A binder at this site on GEP4, the yeast mitochondrial phosphatidylglycerophosphatase, faces mixed chemistry: a loop rich in nonpolar residues lies among helices bearing lysines and carboxylates. Covering it means displacing water while leaving nearby charges with suitable partners.

Target sequence: MNISGTLNTLRLLYNPSLCKPSLVVPTFNDLPIPIHDSIKAVVLDKDNCIAFPHDDKIWPDYLQHWETLRSKYSNKALLIVSNTAGSNSDKDYSQAKLLEDKTGIPVLRHSTKKPGCHNEILDYFYRNKTITNPKEVAVVGDRLFTDILMANLMGSYGVWIRDGVKVSANPLSKFEKKLYNFLGF

Starting nanobody: DVQLVESGGGLVQPGGSLRLSCAASGFTFSNSGMGWFRQAPGKEREFIGAISGTGSKTYYAVSEKGRFTISRDNSKNTLYLQMNSLRPEDTAVYYCAADDYSIAQTEESDYDYWGQGTLVTVSS

The two are predicted to dock like this:
């Protein structure tokens, strides 16, 4: 159970604009590079963002765009944040290490799951001197209630990957899309 | 505190071999990608090779292909560089470097921690 996600989703009852993305694209291949003139660092979701769900490698159709992203942003400016790899549930960080081997960029080690790990993300980029404020971070992911909510809680630039590699059958993902359309963002 | 201590440097004749070691402490060694760099007098520090935290990925500078072998023993928290067929142009201070993440980095700026270096002199 994602306690962080559950508690922060309740905030949407008070302020639904917390799930409003700054940018919506259908897939990773549609992500503009550079993302925005102000962006100096990029947080990437794994599942259904850069990889097929539950896979640890870059989806083959995305490889060219992935290399374009890596050429624009250094390894200190790119960070994968996953609620499985690098989390407290990732014993000895074996999943994070595998994902780093497959992608070539860092996977955040964190104690709180998305959307609650935003301080750990910011600390990473501040420590590396990649950013001077949270507005310089883009959070790219496929879930409104984790990735985009986290971006807004951070004061960062949220990029919603609406469709991804595979249209999700997940009921919560389907609800997110309906909510987005209903709110008329 | 993160500490990296290189050893095994010294004087060797051309054509000889040398094995460098880098003892690591103050962090979980297996979570960290490691690299070897060298700096000849008056030159920029140059990349030699890198190895991922798991040891599954290795990369070498093109110029060093076939002569040098990077390895690690995660049970001993030690990184190694086996250097064969040494030449006078291999004379340099050799540095080990560590990243906080398990990635085999090839760029000097991607490494967070550095050893003090060990001198290798190749001379007849």
């Amino acid at each position: 159970m994602n306690i962080s996600g559950t508690l922060n989703t309740l905030r949407l009852l008070y302020n639904p604009s917390l799930c409003k993305p700054s940018l919506v694209v259908p897939t990773f291949n549609d992500l503009p590079i550079p993302i925005h003139d102000s962006i100096k660092a990029v947080v990437l979701d794994k599942d259904n963002c850069i990889a097929f769900p539950h896979d640890d490698k870059i989806w083959p159709d995305y490889l060219q765009h992935w290399e374009t992203l890596r050429s624009k942003y250094s390894n200190k400016a790119l960070l994968i944040v996953s609620n499985t790899a690098g989390s407290n549930s990732d014993k000895d960080y074996s999943q994070a290490k595998l994902l780093e081997d497959k992608t070539g960029i860092p996977v955040l080690r964190h104690s709180t799951k998305k959307p609650g790990c935003h301080n750990e993300i910011l600390d990473y980029f501040y420590r590396n001197k990649t950013i001077t404020n949270p507005k310089e971070v883009a959070v790219v992911g496929d879930r409104l209630f984790t990735d985009i909510l986290m971006a807004n809680l951070m004061g960062s630039y949220g990029v919603w990957i609406r469709d991804g590699v595979k249209v999700s059958a997940n009921p919560l993902s389907k609800f997110e899309k309906k909510l987005y359309n209903f709110l008329g963002f | 505190d993160v500490q990296l201590v290189e050893s095994g440097g010294g004087l060797v004749q051309p054509g000889g071999s040398l094995r460098l070691s880098c003892a690591a402490s103050g962090f979980t060694f297996s979570n960290s990608g490691m690299g070897w760099f060298r700096q000849a007098p008056g030159k920029e520090r140059e990349f030699i090779g890198a190895i991922s935290g798991t040891g599954s990925k290795t990369y070498y500078a093109v110029s060093e292909k076939g002569r040098f072998t990077i390895s690690r023993d995660n049970s001993k928290n030690t990184l190694y560089l086996q250097m064969n067929s040494l030449r006078p142009e291999d004379t340099a201070v050799y540095y080990c470097a560590a990243d906080d993440y398990s990635i085999a980095q090839t760029e000097e700026s991607d490494y967070d921690y550095w050893g003090q270096g060990t001198l290798v002199t190749v001379s007849s």

Numbering runs sequentially along each chain, without an antibody scheme. All structures and changes in binding here are computed, and none has been checked by experiment.

Initially, binder N31 in CDR1 hydrogen-bonds to target K97, and binder T54 and S56 in CDR2 to target D101. In CDR3, binder Y101 and I103 lie against the target loop around P106, while binder Q105 hydrogen-bonds to target N75. Each candidate is built from and compared with the current lead, the best design so far. All substitutions are in the binder.

Q: What does Y101T do in CDR3?

A: Predicted binding is reduced. The tyrosine rests against target E100, P106, V107, R109 and Y124, a spread that threonine is probably too short to span. The candidate cannot be placed reliably on the target, and the starting design remains the current lead.

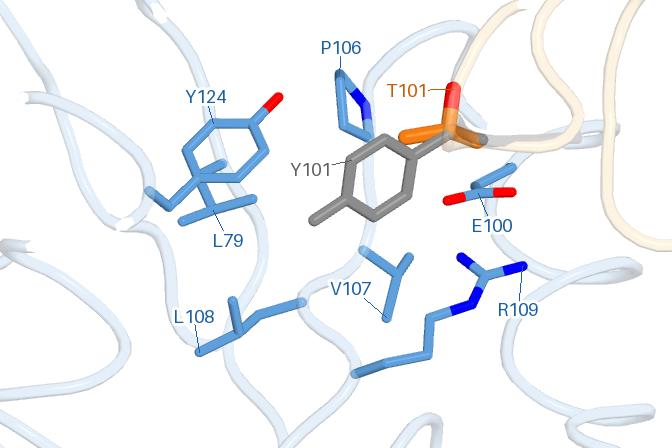
Y101T, with the old side chain gray, the new one orange, and target residues including P106, R109 and Y124 blue. In every panel, a dashed line is a polar contact in that particular model; the text follows the consensus of the predictions, so the two can differ.

Q: How does I103V, also in CDR3, fare?

A: Predicted binding is improved, and this becomes the current lead. Valine, one carbon smaller, touches the same target residues: E100, G104, I105 and P106. Elsewhere, binder S52 gains a hydrogen bond to target D101 and binder Y101 loses contact with target E100, suggesting that the nanobody settles a little differently.

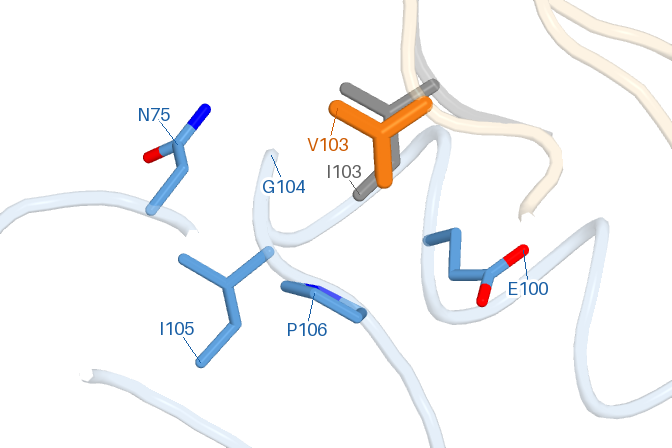
I103V beside target E100, G104, I105 and P106.

Q: What follows from K57L+Y101M+S102G, across CDR2 and CDR3?

A: The candidate is far inferior by the score. Leucine keeps the lysine's contact with target D101, and glycine makes a backbone hydrogen bond to target E100. Methionine retains target P106 and Y124 but exchanges V107 and R109 for L108. New links from binder S30 to target K97 and binder D100 to target K76 do not compensate, and no single substitution can be blamed.

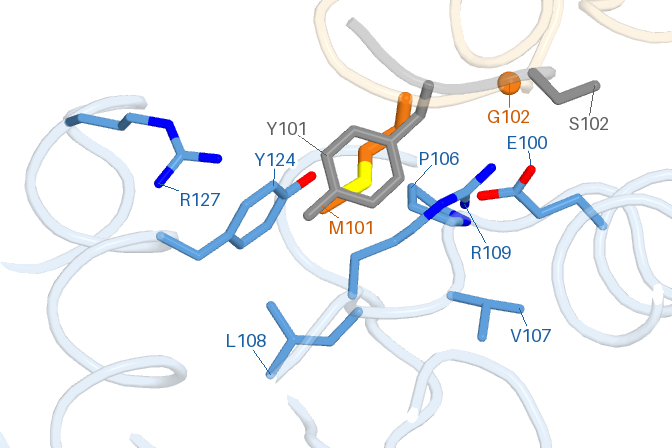
Y101M and S102G near target E100, P106, L108 and Y124.

Q: What happens with Y101F?

A: It is predicted to weaken binding greatly. Phenylalanine lacks only the hydroxyl of the tyrosine that lies against target P106, V107, R109 and Y124. That group may matter, but the tyrosine's contacts do not show why, and the candidate's position is uncertain.

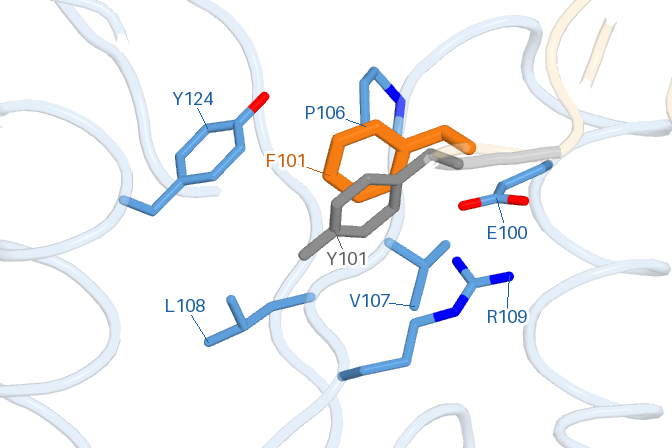
Y101F with target P106, V107, R109 and Y124.

Q: How does S56Y+K57R+S102G compare?

A: It is inferior by the score. Tyrosine replaces the serine's hydrogen bond to target D101 with simple contact, arginine hydrogen-bonds to the target backbone at D101 and K102, and the glycine backbone bonds to target E100. Binder T54 and Q105 also lose their respective contacts with target K97 and N75, so the losses may outweigh the gains.

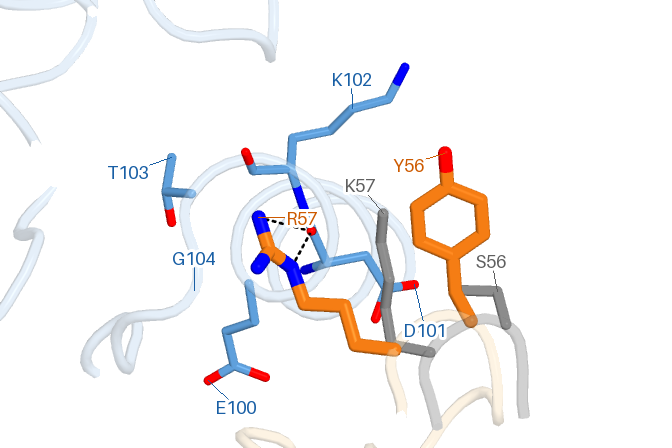
K57R and S56Y around target D101 and K102.

Q: What is the effect of Y101R?

A: Predicted binding is sharply reduced. The substitution removes the ring lying against target R109 and Y124 and introduces a positive charge. Repulsion from that target arginine is plausible, although no dependable complex emerges to show it.

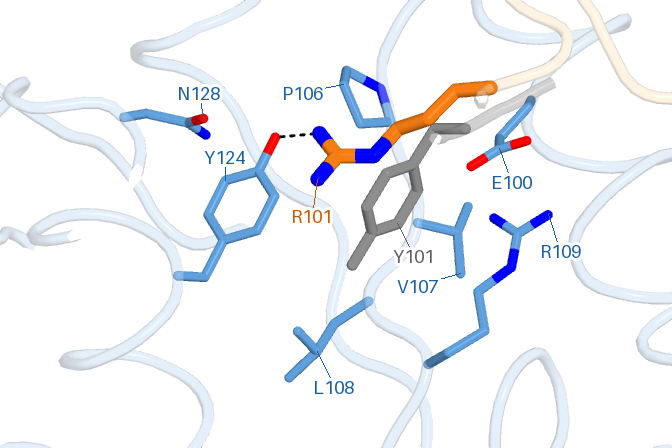
Y101R near target P106, R109 and Y124.

Q: Where does S30Y+D99P+S102E, in CDR1 and CDR3, rank?

A: It is far inferior by the score, and its placement is unresolved. Both serines only graze the target in the current lead, whereas binder D99 forms a salt bridge with target K76. Proline cannot supply that charge, but its effect is not separable from the other two.

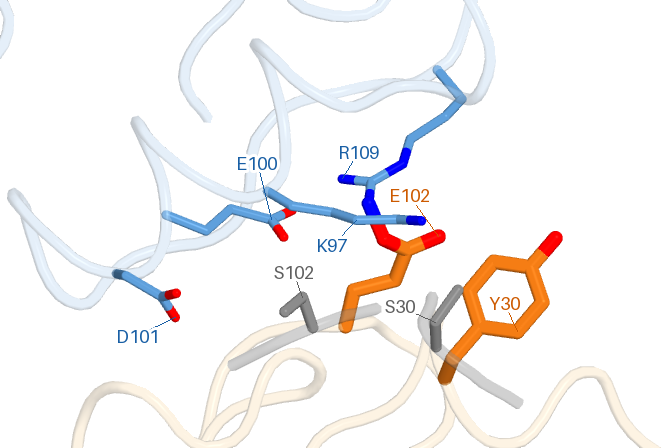
S102E and S30Y with target K97, E100, D101 and R109.

Q: What does T54N do in CDR2?

A: It is predicted to weaken binding substantially. Threonine both hydrogen-bonds to target D101 and fits against target K97 and D101. Asparagine is also polar, so shape or reach may be the difficulty, though its contacts cannot be assigned.

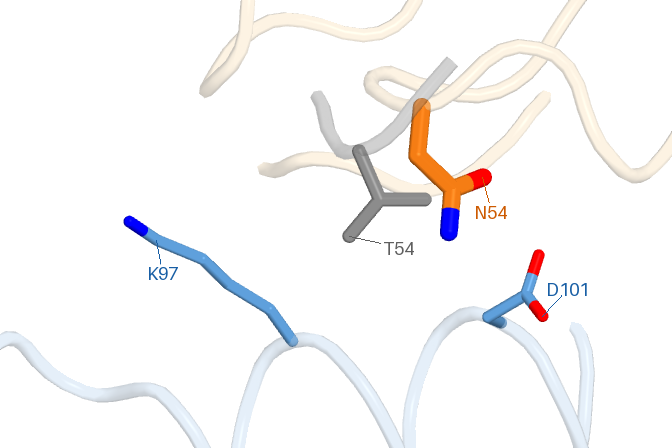
T54N beside target K97 and D101.

Q: How does K57S+S102A+V103I turn out?

A: Predicted binding is greatly reduced, with no trustworthy arrangement of the complex. The candidate shortens a side chain that rests on target D101, removes a hydroxyl near target E100 and restores the earlier isoleucine. That reversal probably contributes, but its share is unknown.

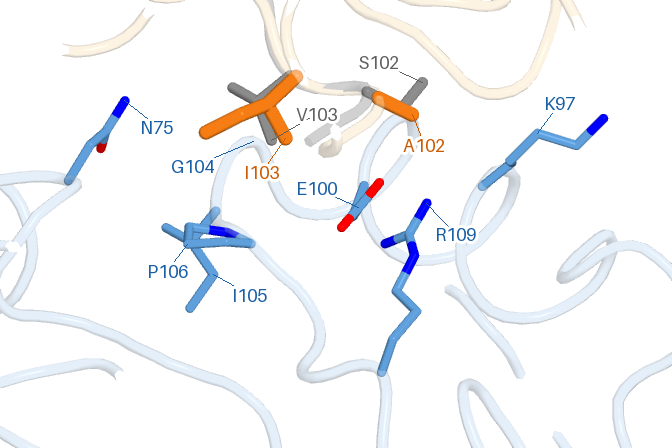
V103I and S102A near target K97, E100, G104 and P106.

Q: What comes of N31P in CDR1?

A: The candidate is much inferior by the score. Asparagine hydrogen-bonds to target K97, which a proline side chain cannot do. Proline may also distort the loop, and the modelled complex is too uncertain to distinguish these explanations.

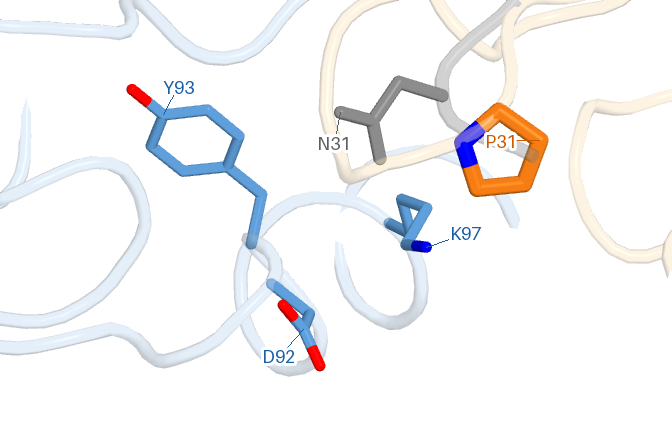
N31P laid onto the earlier design's pose, with target D92, Y93 and K97.

Q: And T54H?

A: Predicted binding is strongly reduced, and the new contacts are unclear. Together with the asparagine result, this suggests that the space beside target K97 and D101 suits compact threonine better than longer polar side chains.

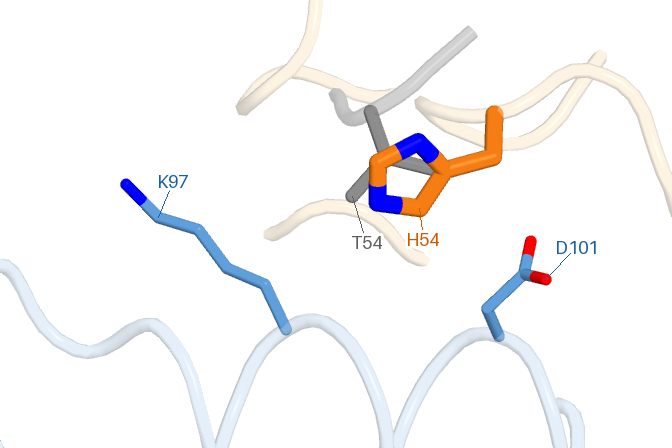
T54H next to target K97 and D101.

Q: What does Y101M do alone?

A: It is predicted to weaken binding markedly. Flexible methionine may be a poor replacement for a flat ring across target P106, V107, R109 and Y124. No reliable placement is found, but this substitution could account for much of the loss in the earlier triple containing it.

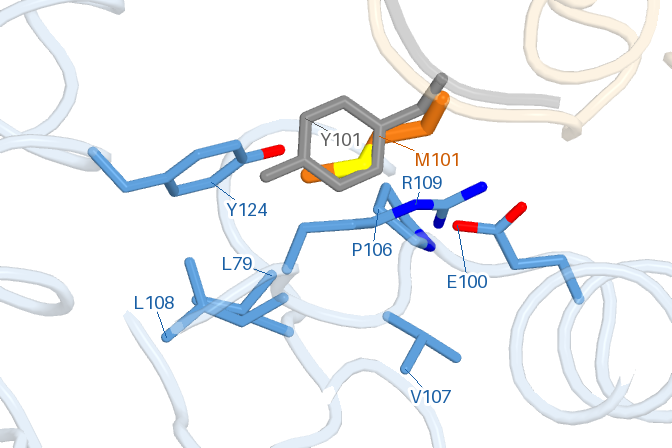
Y101M among target P106, V107, R109 and Y124.

Q: How does S56R+D99W+Y101R compare?

A: Predicted binding is essentially unchanged, so the current lead stays. Binder R56 forms a salt bridge with target D101 in place of a hydrogen bond. Binder W99 gives up the salt bridge to target K76 but lies against target N75, K76 and P106. Binder R101 touches target P106 and Y124, close to the like charges of target R109 and R127. Since Y101R alone is so costly, its companions appear to compensate.

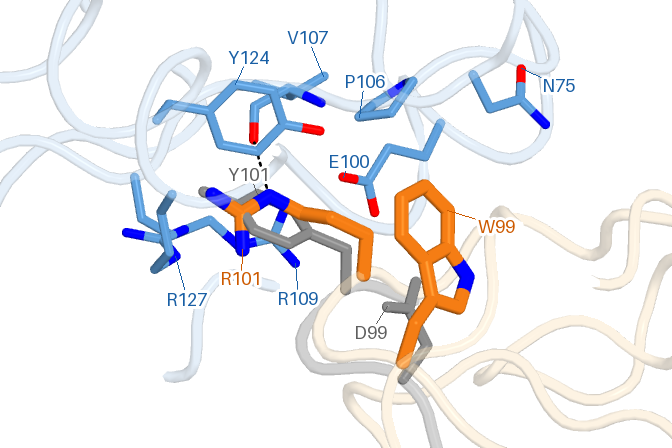
Y101R and D99W with target N75, P106, R109, Y124 and R127.

Q: What happens with Q105W in CDR3?

A: It is predicted to strengthen binding and is carried into the current lead. The glutamine's hydrogen bond to target N75 gives way to a broad ring against target N75, K76 and P106. Binder D110 loses some contact with target K76 but now touches and hydrogen-bonds to target N75. The gain may come from covering more surface while that asparagine keeps a polar partner.

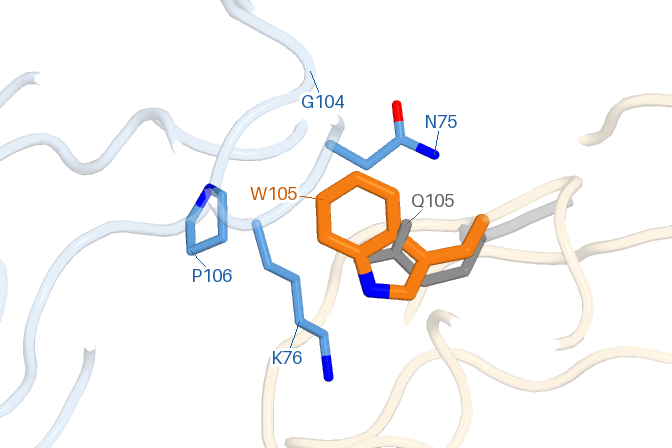
Q105W beside target N75, K76 and P106.

Q: What is the effect of Y101L?

A: Predicted binding is heavily reduced, and the candidate finds no convincing position. Leucine is nonpolar but lacks the tyrosine's ring and hydroxyl, so hydrophobicity alone seems insufficient beside target P106, V107, R109 and Y124.

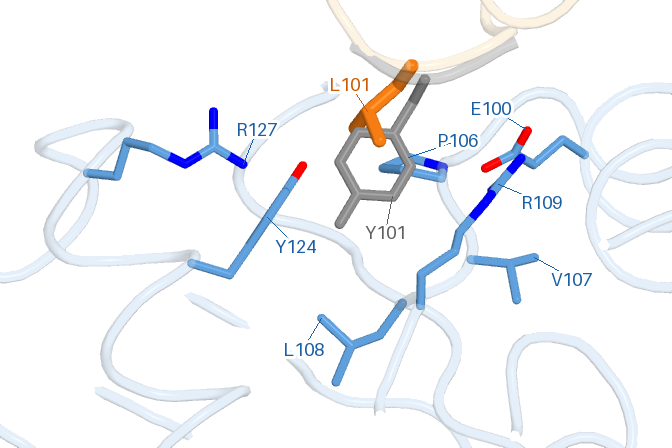
Y101L near target P106, V107, R109 and Y124.

Q: Where does S56G+T58I+V103P, across CDR2 and CDR3, rank?

A: It is superior by the score and becomes the current lead. Glycine gives up the hydrogen bond to target D101, and binder position 58 makes no lasting contact before or after. Proline keeps target E100, G104 and I105 but loses P106, and the salt bridge from binder D112 to target K76 disappears. These contacts do not explain the gain; altered loop shape is one possibility.

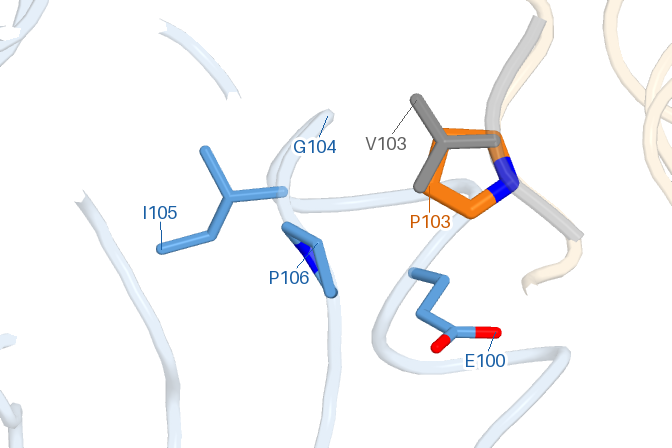
V103P with target E100, G104, I105 and P106.

Q: What follows from N31Q+P103W+W105E?

A: The combination is predicted to weaken binding severely, leaving the geometry in doubt. It lengthens the partner of target K97, puts a bulky ring where proline meets target G104, and replaces the tryptophan on target P106 with a carboxylate. Any of these could contribute.

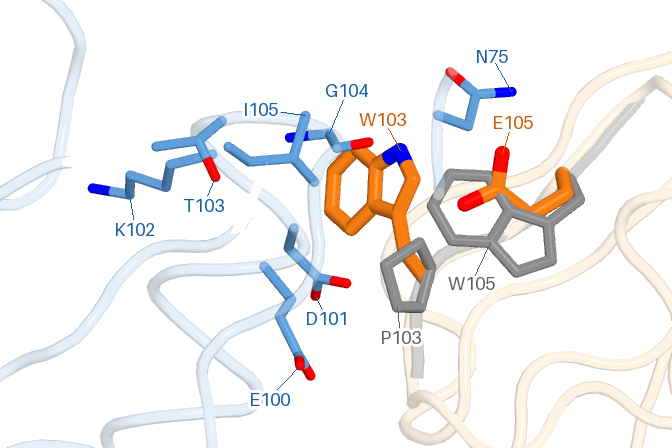
P103W and W105E laid onto the earlier design's pose, near target N75, E100, G104 and I105.

Q: How does D110E in CDR3 fare?

A: Predicted binding is reduced. Glutamate keeps both the hydrogen bond to target N75 and the backbone hydrogen bond to target K76, so the contacts offer no explanation. The longer side chain may cost more to hold still.

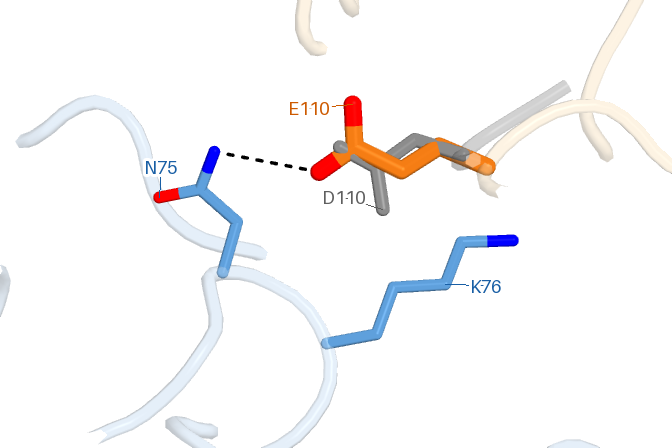
D110E beside target N75 and K76.

The best design overall carries S56G+T58I+I103P+Q105W relative to the start, and its predicted binding is greatly improved, with a confidently modelled interface.

Final nanobody: DVQLVESGGGLVQPGGSLRLSCAASGFTFSNSGMGWFRQAPGKEREFIGAISGTGGKIYYAVSEKGRFTISRDNSKNTLYLQMNSLRPEDTAVYYCAADDYSPAWTEESDYDYWGQGTLVTVSS

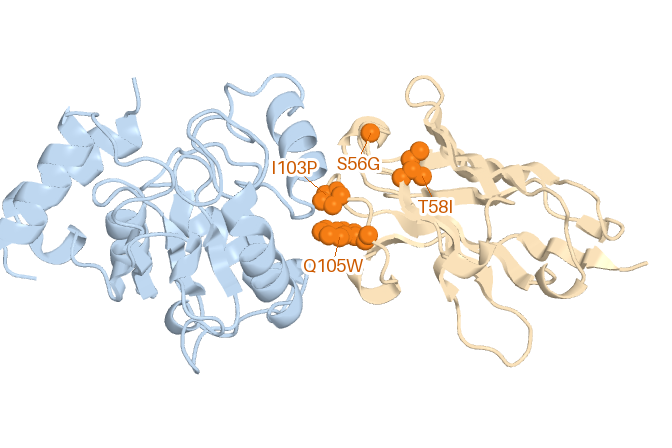
The whole final complex, with the target pale blue, the binder pale orange and side chains that differ from the start as orange spheres.

The predictions favor a CDR3 that covers the target loop around P106 with two aromatic rings and a compact residue between them. These are binder Y101 against target P106, V107, R109 and Y124, binder W105 against target N75, K76 and P106, and valine or proline at binder 103. Proline is supported only together with S56G and T58I.

Around that center, they favor short polar partners: binder N31 for target K97, binder S52 and T54 for target D101, binder D99 for target K76, and binder D110 for target N75. They disfavor proline at binder 31, asparagine or histidine at 54, and glutamate at 110. Every lone replacement tried for binder Y101 reduces predicted binding, even phenylalanine, and arginine breaks even there only with accompanying substitutions.